Interviewer: The target is a bacterial single Cache domain-containing protein: MKLAHIVRSAVLVLLASTGLAFAQERGTIEEAKALVDKGLTHIKAVGNDKAFADFTDKESGKWVNKDLYVFVVKTDGTTVAHGANKGLIGKSLIELKDPNGKLFIKEMIDVGMKGSGMVEYSFTDPQTKKMAPKQSYVARVPGFDGIIGVGAYKK

The starting design is an 86-residue minibinder: QAAAAAAAAETEEDKEIVRKILVNEAKELLKKIYAEQGKELSDEELQKKAEKIIDLYLKIAEFGGGPYDEELFKDFAKHVVAYLDQ

Predicted complex (target, then binder):
């Protein structure tokens, strides 16, 4: 049936794109901070538009280290860079809660716009296939109405 | 152009179909979780909880929580149920 075929095709594509992921070496929070600092230097060097495109370009491998990736969100929550999912560009998840009800993206924006800091939240861990504590180091992007961040699972 | 437009429309329609399938699977999982607690929820209660849990899971997956994985979802659902029931 056409409907059953569409459903099976959609489910198989979702599983095939991700069901074969293997264990990946874990980035530390220290490495996440370093990647944010490297990202801020890059933004200064090449400008916002170019830098955000570079952070989103997973295929280059330049802005992915272990399980770490860079994201940039505006103060209204709009995603302008995301190293794990380019499909988020232009979308806002500012109201997204973790499983404990924490508005962790909104908190990242609040903390980062004050300068920099750490935000802890609960997140899915595709490597262990369990919920895990995660923390992001976030920082203000100078001259831009938003923040840059990199998250690392807690030890 | 026509192929790209059809794929985009089919993709969004396919996402809703997948969501409905996942919600139905989540209802069965929730039934088992609550049975382990000695509880039995109505179909309406199971539907509402399953929709909340699936919608939250899929949004977390978008923000880098990883693609849908049945084992991960089972653990996620147990955590959300514990939170929602306080």
């Amino acid at each position: 049936m056409k409907l059953a075929h569409i459903v099976r095709s959609a489910v198989l594509v979702l599983l095939a794109s991700t069901g074969l992921a293997f264990a990946q070496e874990r980035g530390t929070i220290e490495e996440a901070k370093a990647l944010v600092d490297k990202g801020l230097t890059h933004i200064k060097a090449v400008g916002n538009d170019k830098a955000f495109a570079d952070f989103t370009d997973k295929e280059s491998g330049k802005w992915v280290n272990k399980d770490l990736y860079v994201f940039v969100v505006k103060t209204d929550g709009t995603t302008v860079a995301h190293g794990a999912n380019k499909g988020l560009i232009g979308k806002s998840l500012i109201e997204l809660k973790d499983p404990n009800g924490k508005l962790f993206i909104k908190e990242m924006i609040d903390v980062g716009m004050k300068g920099s800091g750490m935000v802890e939240y609960s997140f899915t861990d595709p490597q262990t296939k369990k919920m895990a504590p995660k923390q992001s180091y976030v920082a203000r992007v100078p001259g831009f109405d938003g923040i840059i961040g990199v998250g690392a699972y807690k030890k | 152009q026509a192929a790209a437009a059809a794929a985009a429309a089919e993709t969004e329609e396919d996402k809703e179909i997948v969501r409905k399938i996942l919600v139905n699977e989540a209802k069965e999982l929730l039934k088992k979780i609550y049975a382990e607690q000695g509880k039995e929820l109505s179909d309406e209660e199971l539907q509402k909880k399953a929709e909340k849990i699936i919608d939250l899971y899929l949004k977390i997956a978008e923000f880098g929580g990883g693609p849908y994985d049945e084992e991960l979802f089972k653990d996620f659902a147990k955590h959300v149920v514990a939170y929602l029931d306080q």

How does it sit?

Designer: Mainly through helices 3 and 4. The binder's F63 nestles among the target's F71, H82, L93, F104, I105 and F123, while helix 4 lies along the target's P99–G101 loop and K129–M131. Nothing here has been made or assayed, so all structures and binding outcomes are predictions.

Interviewer: Would G65L+P67R+E71Q count as affinity-maturing?

Designer: No, predicted affinity erodes severely. In the binder's loop, G65 makes a backbone hydrogen bond to the target's T124 and P67 grazes T18, while E71 in helix 4 meets K129. The variant has no reliable placement, and no single substitution can be blamed.

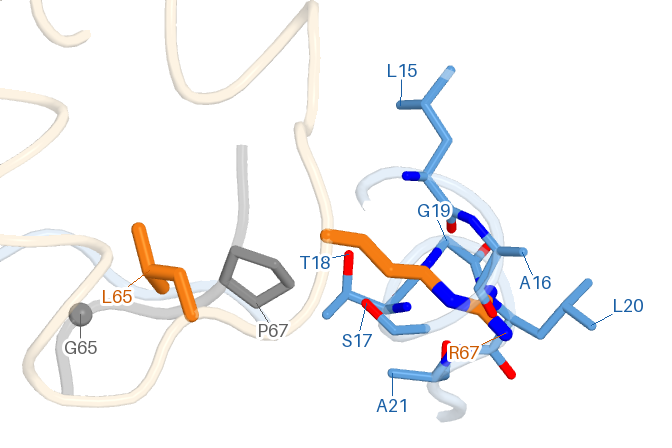
P67R and G65L overlaid on the earlier pose near target residues L15–A21, with old side chains gray, new ones orange and the target's residues blue. Only one of the repeated predictions is pictured each time, with dashes for its possible hydrogen bonds; a bond that most other predictions lack is treated as absent in the text.

Interviewer: If I drop I21T from the panel, do I miss a better binder?

Designer: No, it is expected to bind about the same. I21 in helix 2 rests against the target's V7, whereas the smaller, polar threonine only brushes A4. That hydrophobic contact seems dispensable.

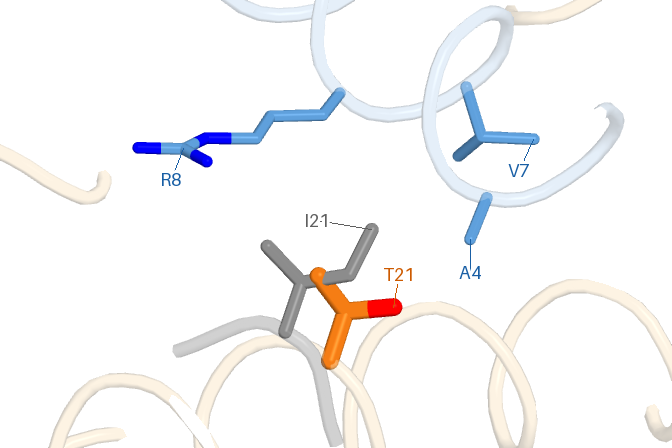
I21T beside the target's A4, V7 and R8.

Interviewer: Does I60M make the association less stable?

Designer: No, modelled stability is about the same. In helix 3, methionine keeps isoleucine's contacts with the target's L96, P99 and F123, trading T124 for D98 and F104. The pose shifts and the binder's K59 and G65 lose contacts, so gains and losses may cancel.

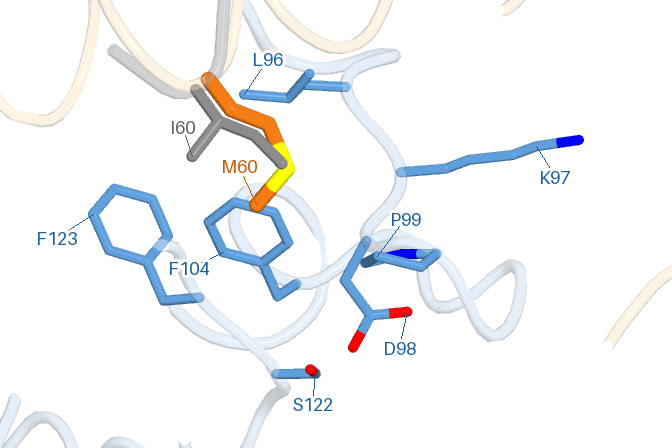
I60M with the target's L96, P99, F104 and F123.

Interviewer: Is K59E+F63Q+Y83S predicted to be the better binder?

Designer: No, it is predicted to be far worse, with no dependable pose. In helix 3, K59 leans on the target's L96 and F63 fills the hydrophobic pocket; Y83 in helix 4 covers P99–G101. Putting polar glutamine in that pocket is a plausible cause, but the charge reversal and lost tyrosine could contribute.

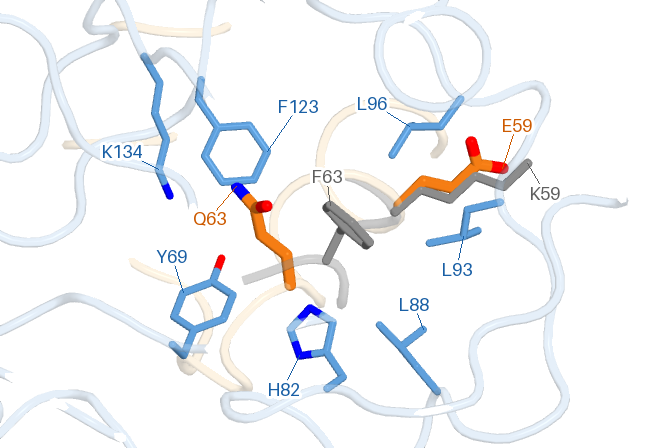
F63Q and K59E overlaid on the earlier pose near the target's H82, L93, L96 and F123.

Interviewer: Can L56Q be regarded as beneficial for engaging the target?

Designer: Yes, it is predicted to be beneficial and becomes the running best. Leucine in helix 3 only skims the target's L96–P99 loop, whereas glutamine hydrogen-bonds to the backbone of K97 and D98. Exposed backbone probably suits an amide better than a hydrocarbon. The binder's F63 also gains L88, though Y83 loses its P99 contact and N100 hydrogen bond.

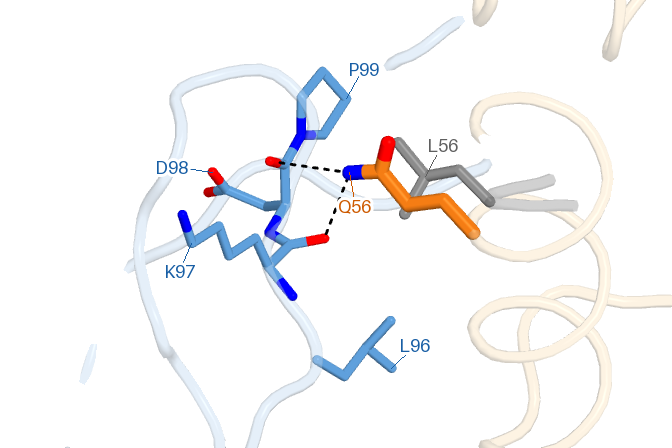
L56Q beside the target's L96, K97, D98 and P99.

Interviewer: Would D75T mature affinity?

Designer: No, computed affinity erodes. D75 in helix 4 lies against the target's K130 and hydrogen-bonds to the M131 backbone. Threonine hardly reaches that strand, and the pose shifts, bringing the binder's H79 to P99 and N100. Its branched side chain may sit awkwardly in the helix.

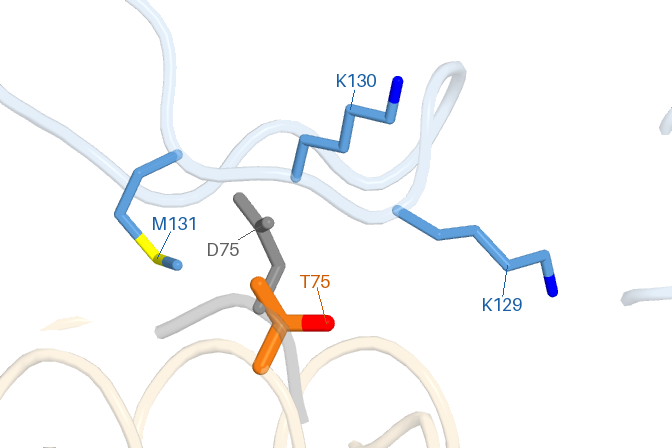
D75T beside the target's K129, K130 and M131.

Interviewer: Would dropping G66Q+L72I+K78R mean missing a better binder?

Designer: Yes, keep it; it is predicted to bind better and becomes the running best, with L56Q retained. In the loop, G66 scarcely meets the target's P126, but glutamine lies against T124 and P126 and hydrogen-bonds to T124 and Y153. In helix 4, isoleucine at 72 keeps T124 and K129 but loses K130, and neither residue at 78 makes steady contact. The pose shifts, and the binder's G65 loses its T124 bond. Q66 is the likeliest contributor, though it isn't isolated.

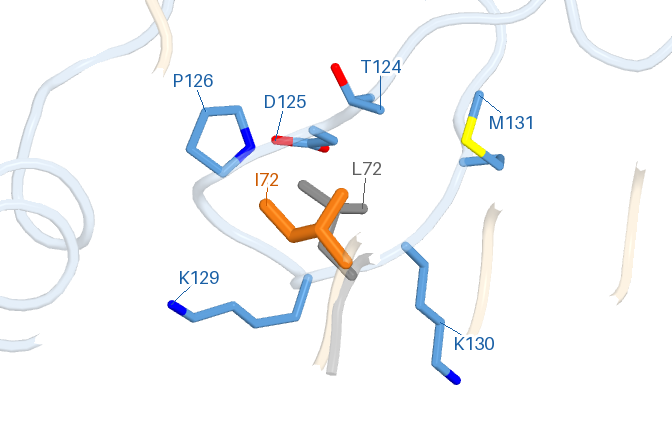
L72I with the target's T124, K129 and K130.

Interviewer: On this background, does I60M destabilize the association?

Designer: No, predicted stability again holds about level. Methionine keeps the target's F104, F123 and T124, exchanging L96 for D98, while the binder's F63 loses its backbone bond to Y69. Either hydrophobic side chain seems to serve.

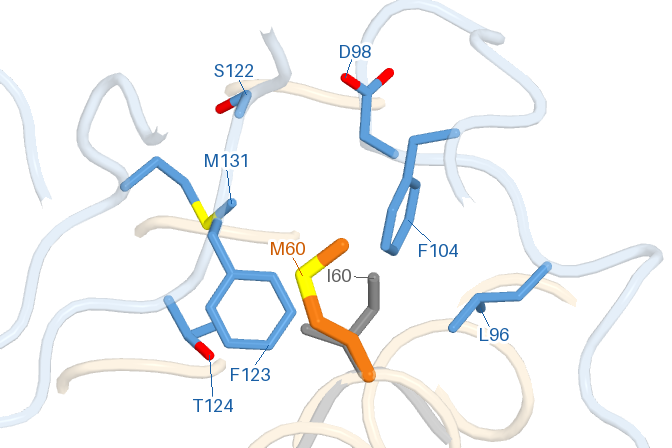
I60M with the target's L96, D98, F104 and F123.

Interviewer: Is H79Q predicted to be the better binder?

Designer: No, it is predicted to be comparable. Histidine in helix 4 touches the target's M131, and glutamine adds P99, but the binder's I60 loses F104. The ring appears unnecessary.

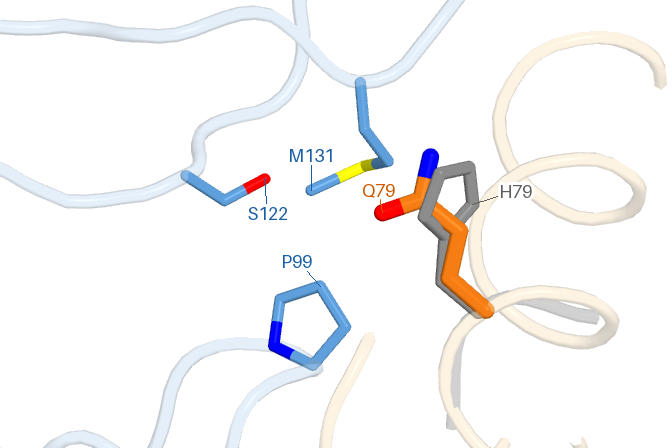
H79Q with the target's P99, S122 and M131.

Interviewer: Is I72N beneficial for engagement?

Designer: No, it is inconsequential in the predictions. Asparagine keeps isoleucine's contacts with the target's T124 and K129 and adds hydrogen bonds to the D125 and K130 backbone. The cost of stripping water from the amide may offset those bonds.

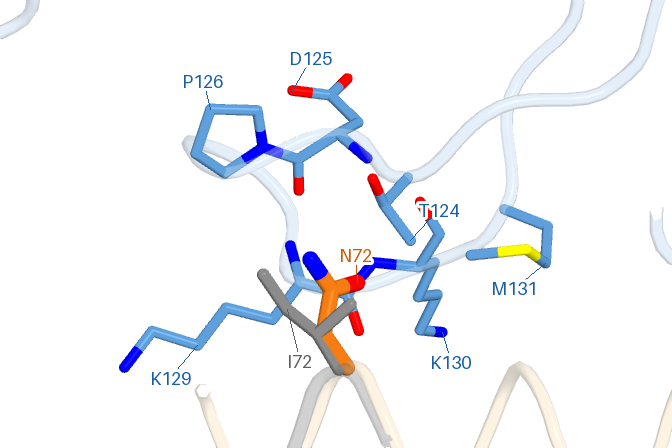
I72N with the target's T124, D125, K129 and K130.

Interviewer: Would E62A+D75S+H79Q be an affinity-maturing change?

Designer: No, predicted affinity stays flat. Alanine at 62 in helix 3 keeps the backbone bond to the target's N85 but gives up glutamate's L88 contact and K91 salt bridge. Serine at 75 preserves aspartate's contacts, and glutamine at 79 adds P99 and a hydrogen bond to S122. The salt bridge looks expendable, unless those gains mask its loss.

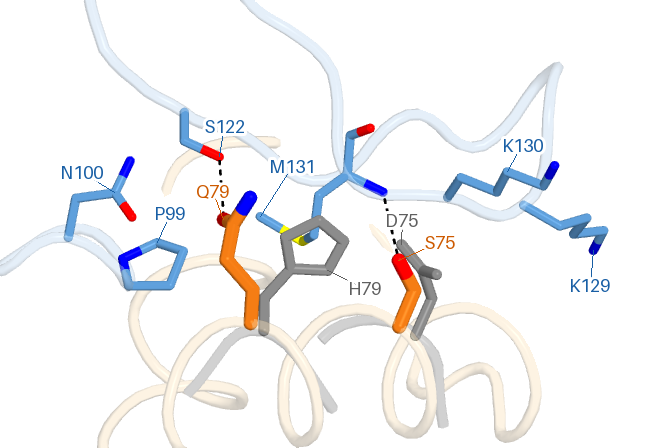
H79Q and D75S with the target's P99, S122, K130 and M131.

Interviewer: If I leave out D75S alone, do I miss a better binder?

Designer: No, it is expected to bind about the same. This time serine only grazes the target's K129–M131 and lacks aspartate's backbone bond. Losing that bond therefore doesn't by itself explain threonine's decline; branching might, although the backgrounds differ.

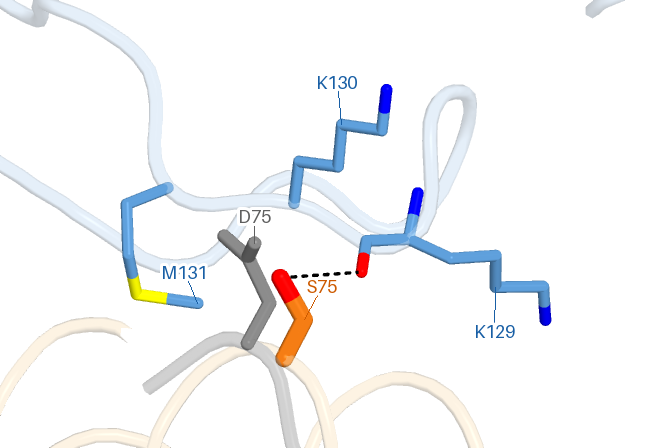
D75S beside the target's K129, K130 and M131.

Interviewer: Does H79E make the association less stable?

Designer: No, computed stability is about the same. Glutamate keeps histidine's contact with the target's M131, adds P99 and hydrogen-bonds to N100 and S122. Meanwhile the binder's I60 loses F104 and F63 loses its Y69 bond. As with glutamine, extra contacts here bring no predicted gain.

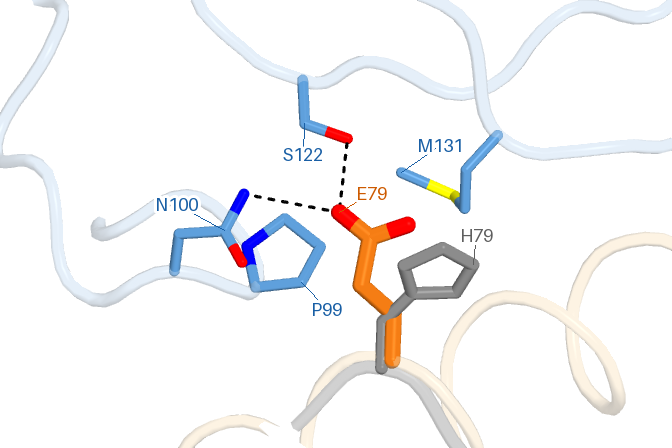
H79E with the target's P99, N100, S122 and M131.

Interviewer: Is F63Q+D75S+F76M predicted to bind better?

Designer: No, it is predicted to be far worse, and it can't be placed with confidence. Since D75S alone is tolerated, suspicion falls on the lost aromatic rings: F63 in the pocket, and F76 in helix 4 against the target's P99 and M131. Their effects can't be separated.

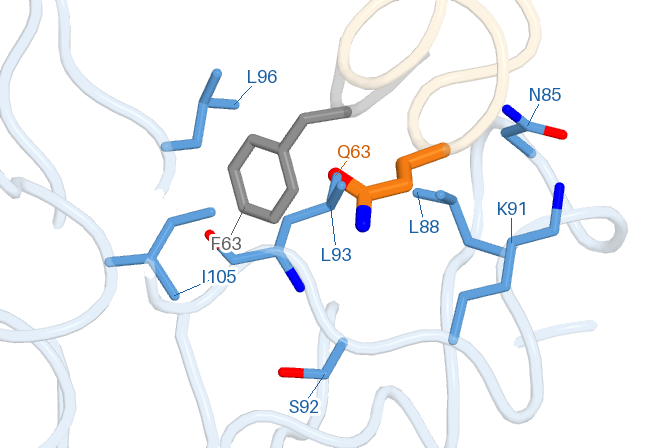
F63Q overlaid on the earlier pose near the target's L88, L93, L96 and I105.

Interviewer: Can F63A+V80T+Y83D be regarded as beneficial?

Designer: No, it is predicted to be detrimental. Alanine keeps a backbone bond to the target's H82 and contact with F123, but vacates the rest of the pocket. In helix 4, threonine loosens valine's hold on P99, and aspartate loses tyrosine's contacts with N100 and G101. Lost packing at either site could be responsible.

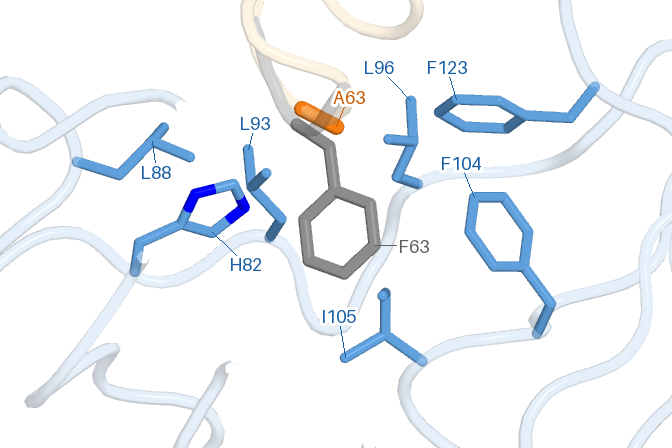
F63A with the target's H82, L93, F104, I105 and F123.

Interviewer: Would G65L on its own mature affinity?

Designer: No, modelled affinity erodes. Leucine presses against the target's A84 and N85, which glycine only brushes, but the binder's I60 and F63 both lose F104, and F63 loses its Y69 bond. The loop may need glycine's flexibility or small size to seat those neighbours.

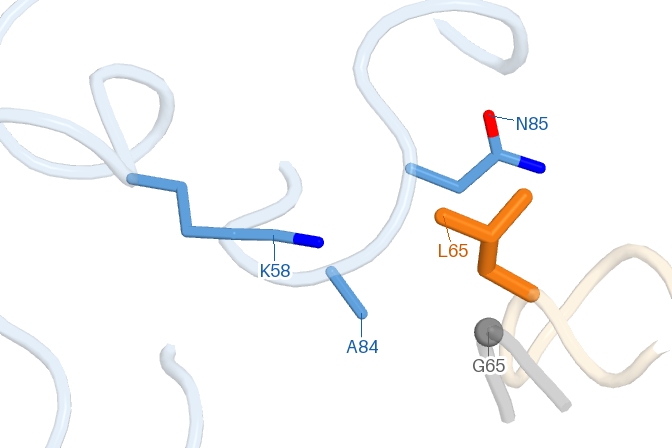
G65L near the target's K58, A84 and N85.

Interviewer: Would dropping I60R+F63L+E71K mean missing a better binder?

Designer: No, drop it; predicted binding declines sharply, and no trustworthy pose emerges. Arginine brings a charge where I60 meets the target's L96, F104 and F123, and leucine removes F63's ring. Lysine replaces E71, which lightly touches the target's K129, so it could be repelled. Any of these may contribute.

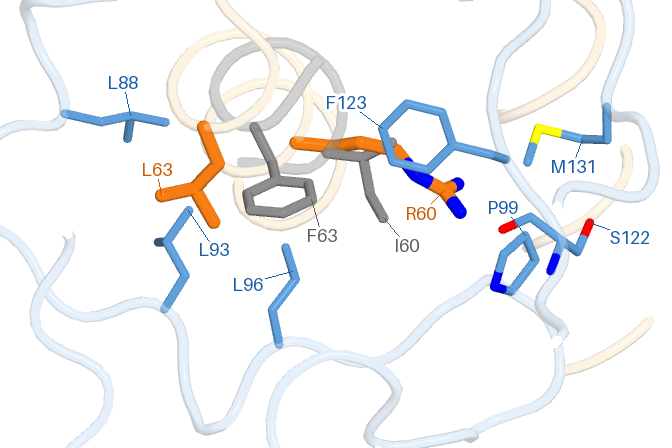
F63L and I60R overlaid on the earlier pose near the target's L93, L96, P99 and F123.

Interviewer: Which design comes out best overall?

Designer: The one carrying L56Q+G66Q+L72I+K78R. It is predicted to bind far better than the start, with a confidently modelled interface: QAAAAAAAAETEEDKEIVRKILVNEAKELLKKIYAEQGKELSDEELQKKAEKIIDQYLKIAEFGGQPYDEEIFKDFARHVVAYLDQ

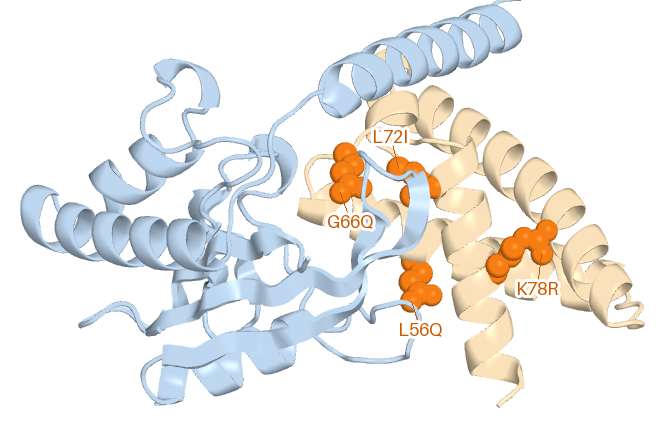
The final complex, with the target pale blue, the binder pale orange and side chains that differ from the start as orange spheres.

Interviewer: What does this target want from a binder?

Designer: The predictions favor a hydrophobic centre with well-placed amides around it. On the binder, that means phenylalanine at 63 for the pocket and isoleucine or methionine at 60 beside it. Every variant replacing F63 fares worse, though each also carries other substitutions. F76, V80 and Y83 cover the target's P99 loop and M131 and look worth keeping, on similarly mixed evidence.

Glutamine at 56, bonding to the target's K97 and D98 backbone, is the clearest single gain. Glutamine at 66, reaching T124 and Y153, is favored together with I72 and R78. Positions 21, 72 and 79 tolerate the polar replacements tried, and 75 accepts aspartate or serine, but extra hydrogen bonds don't guarantee better predicted binding.

The predictions argue against leucine at 65, threonine at 75, and combinations that empty the hydrophobic centre or put polar or charged side chains into it.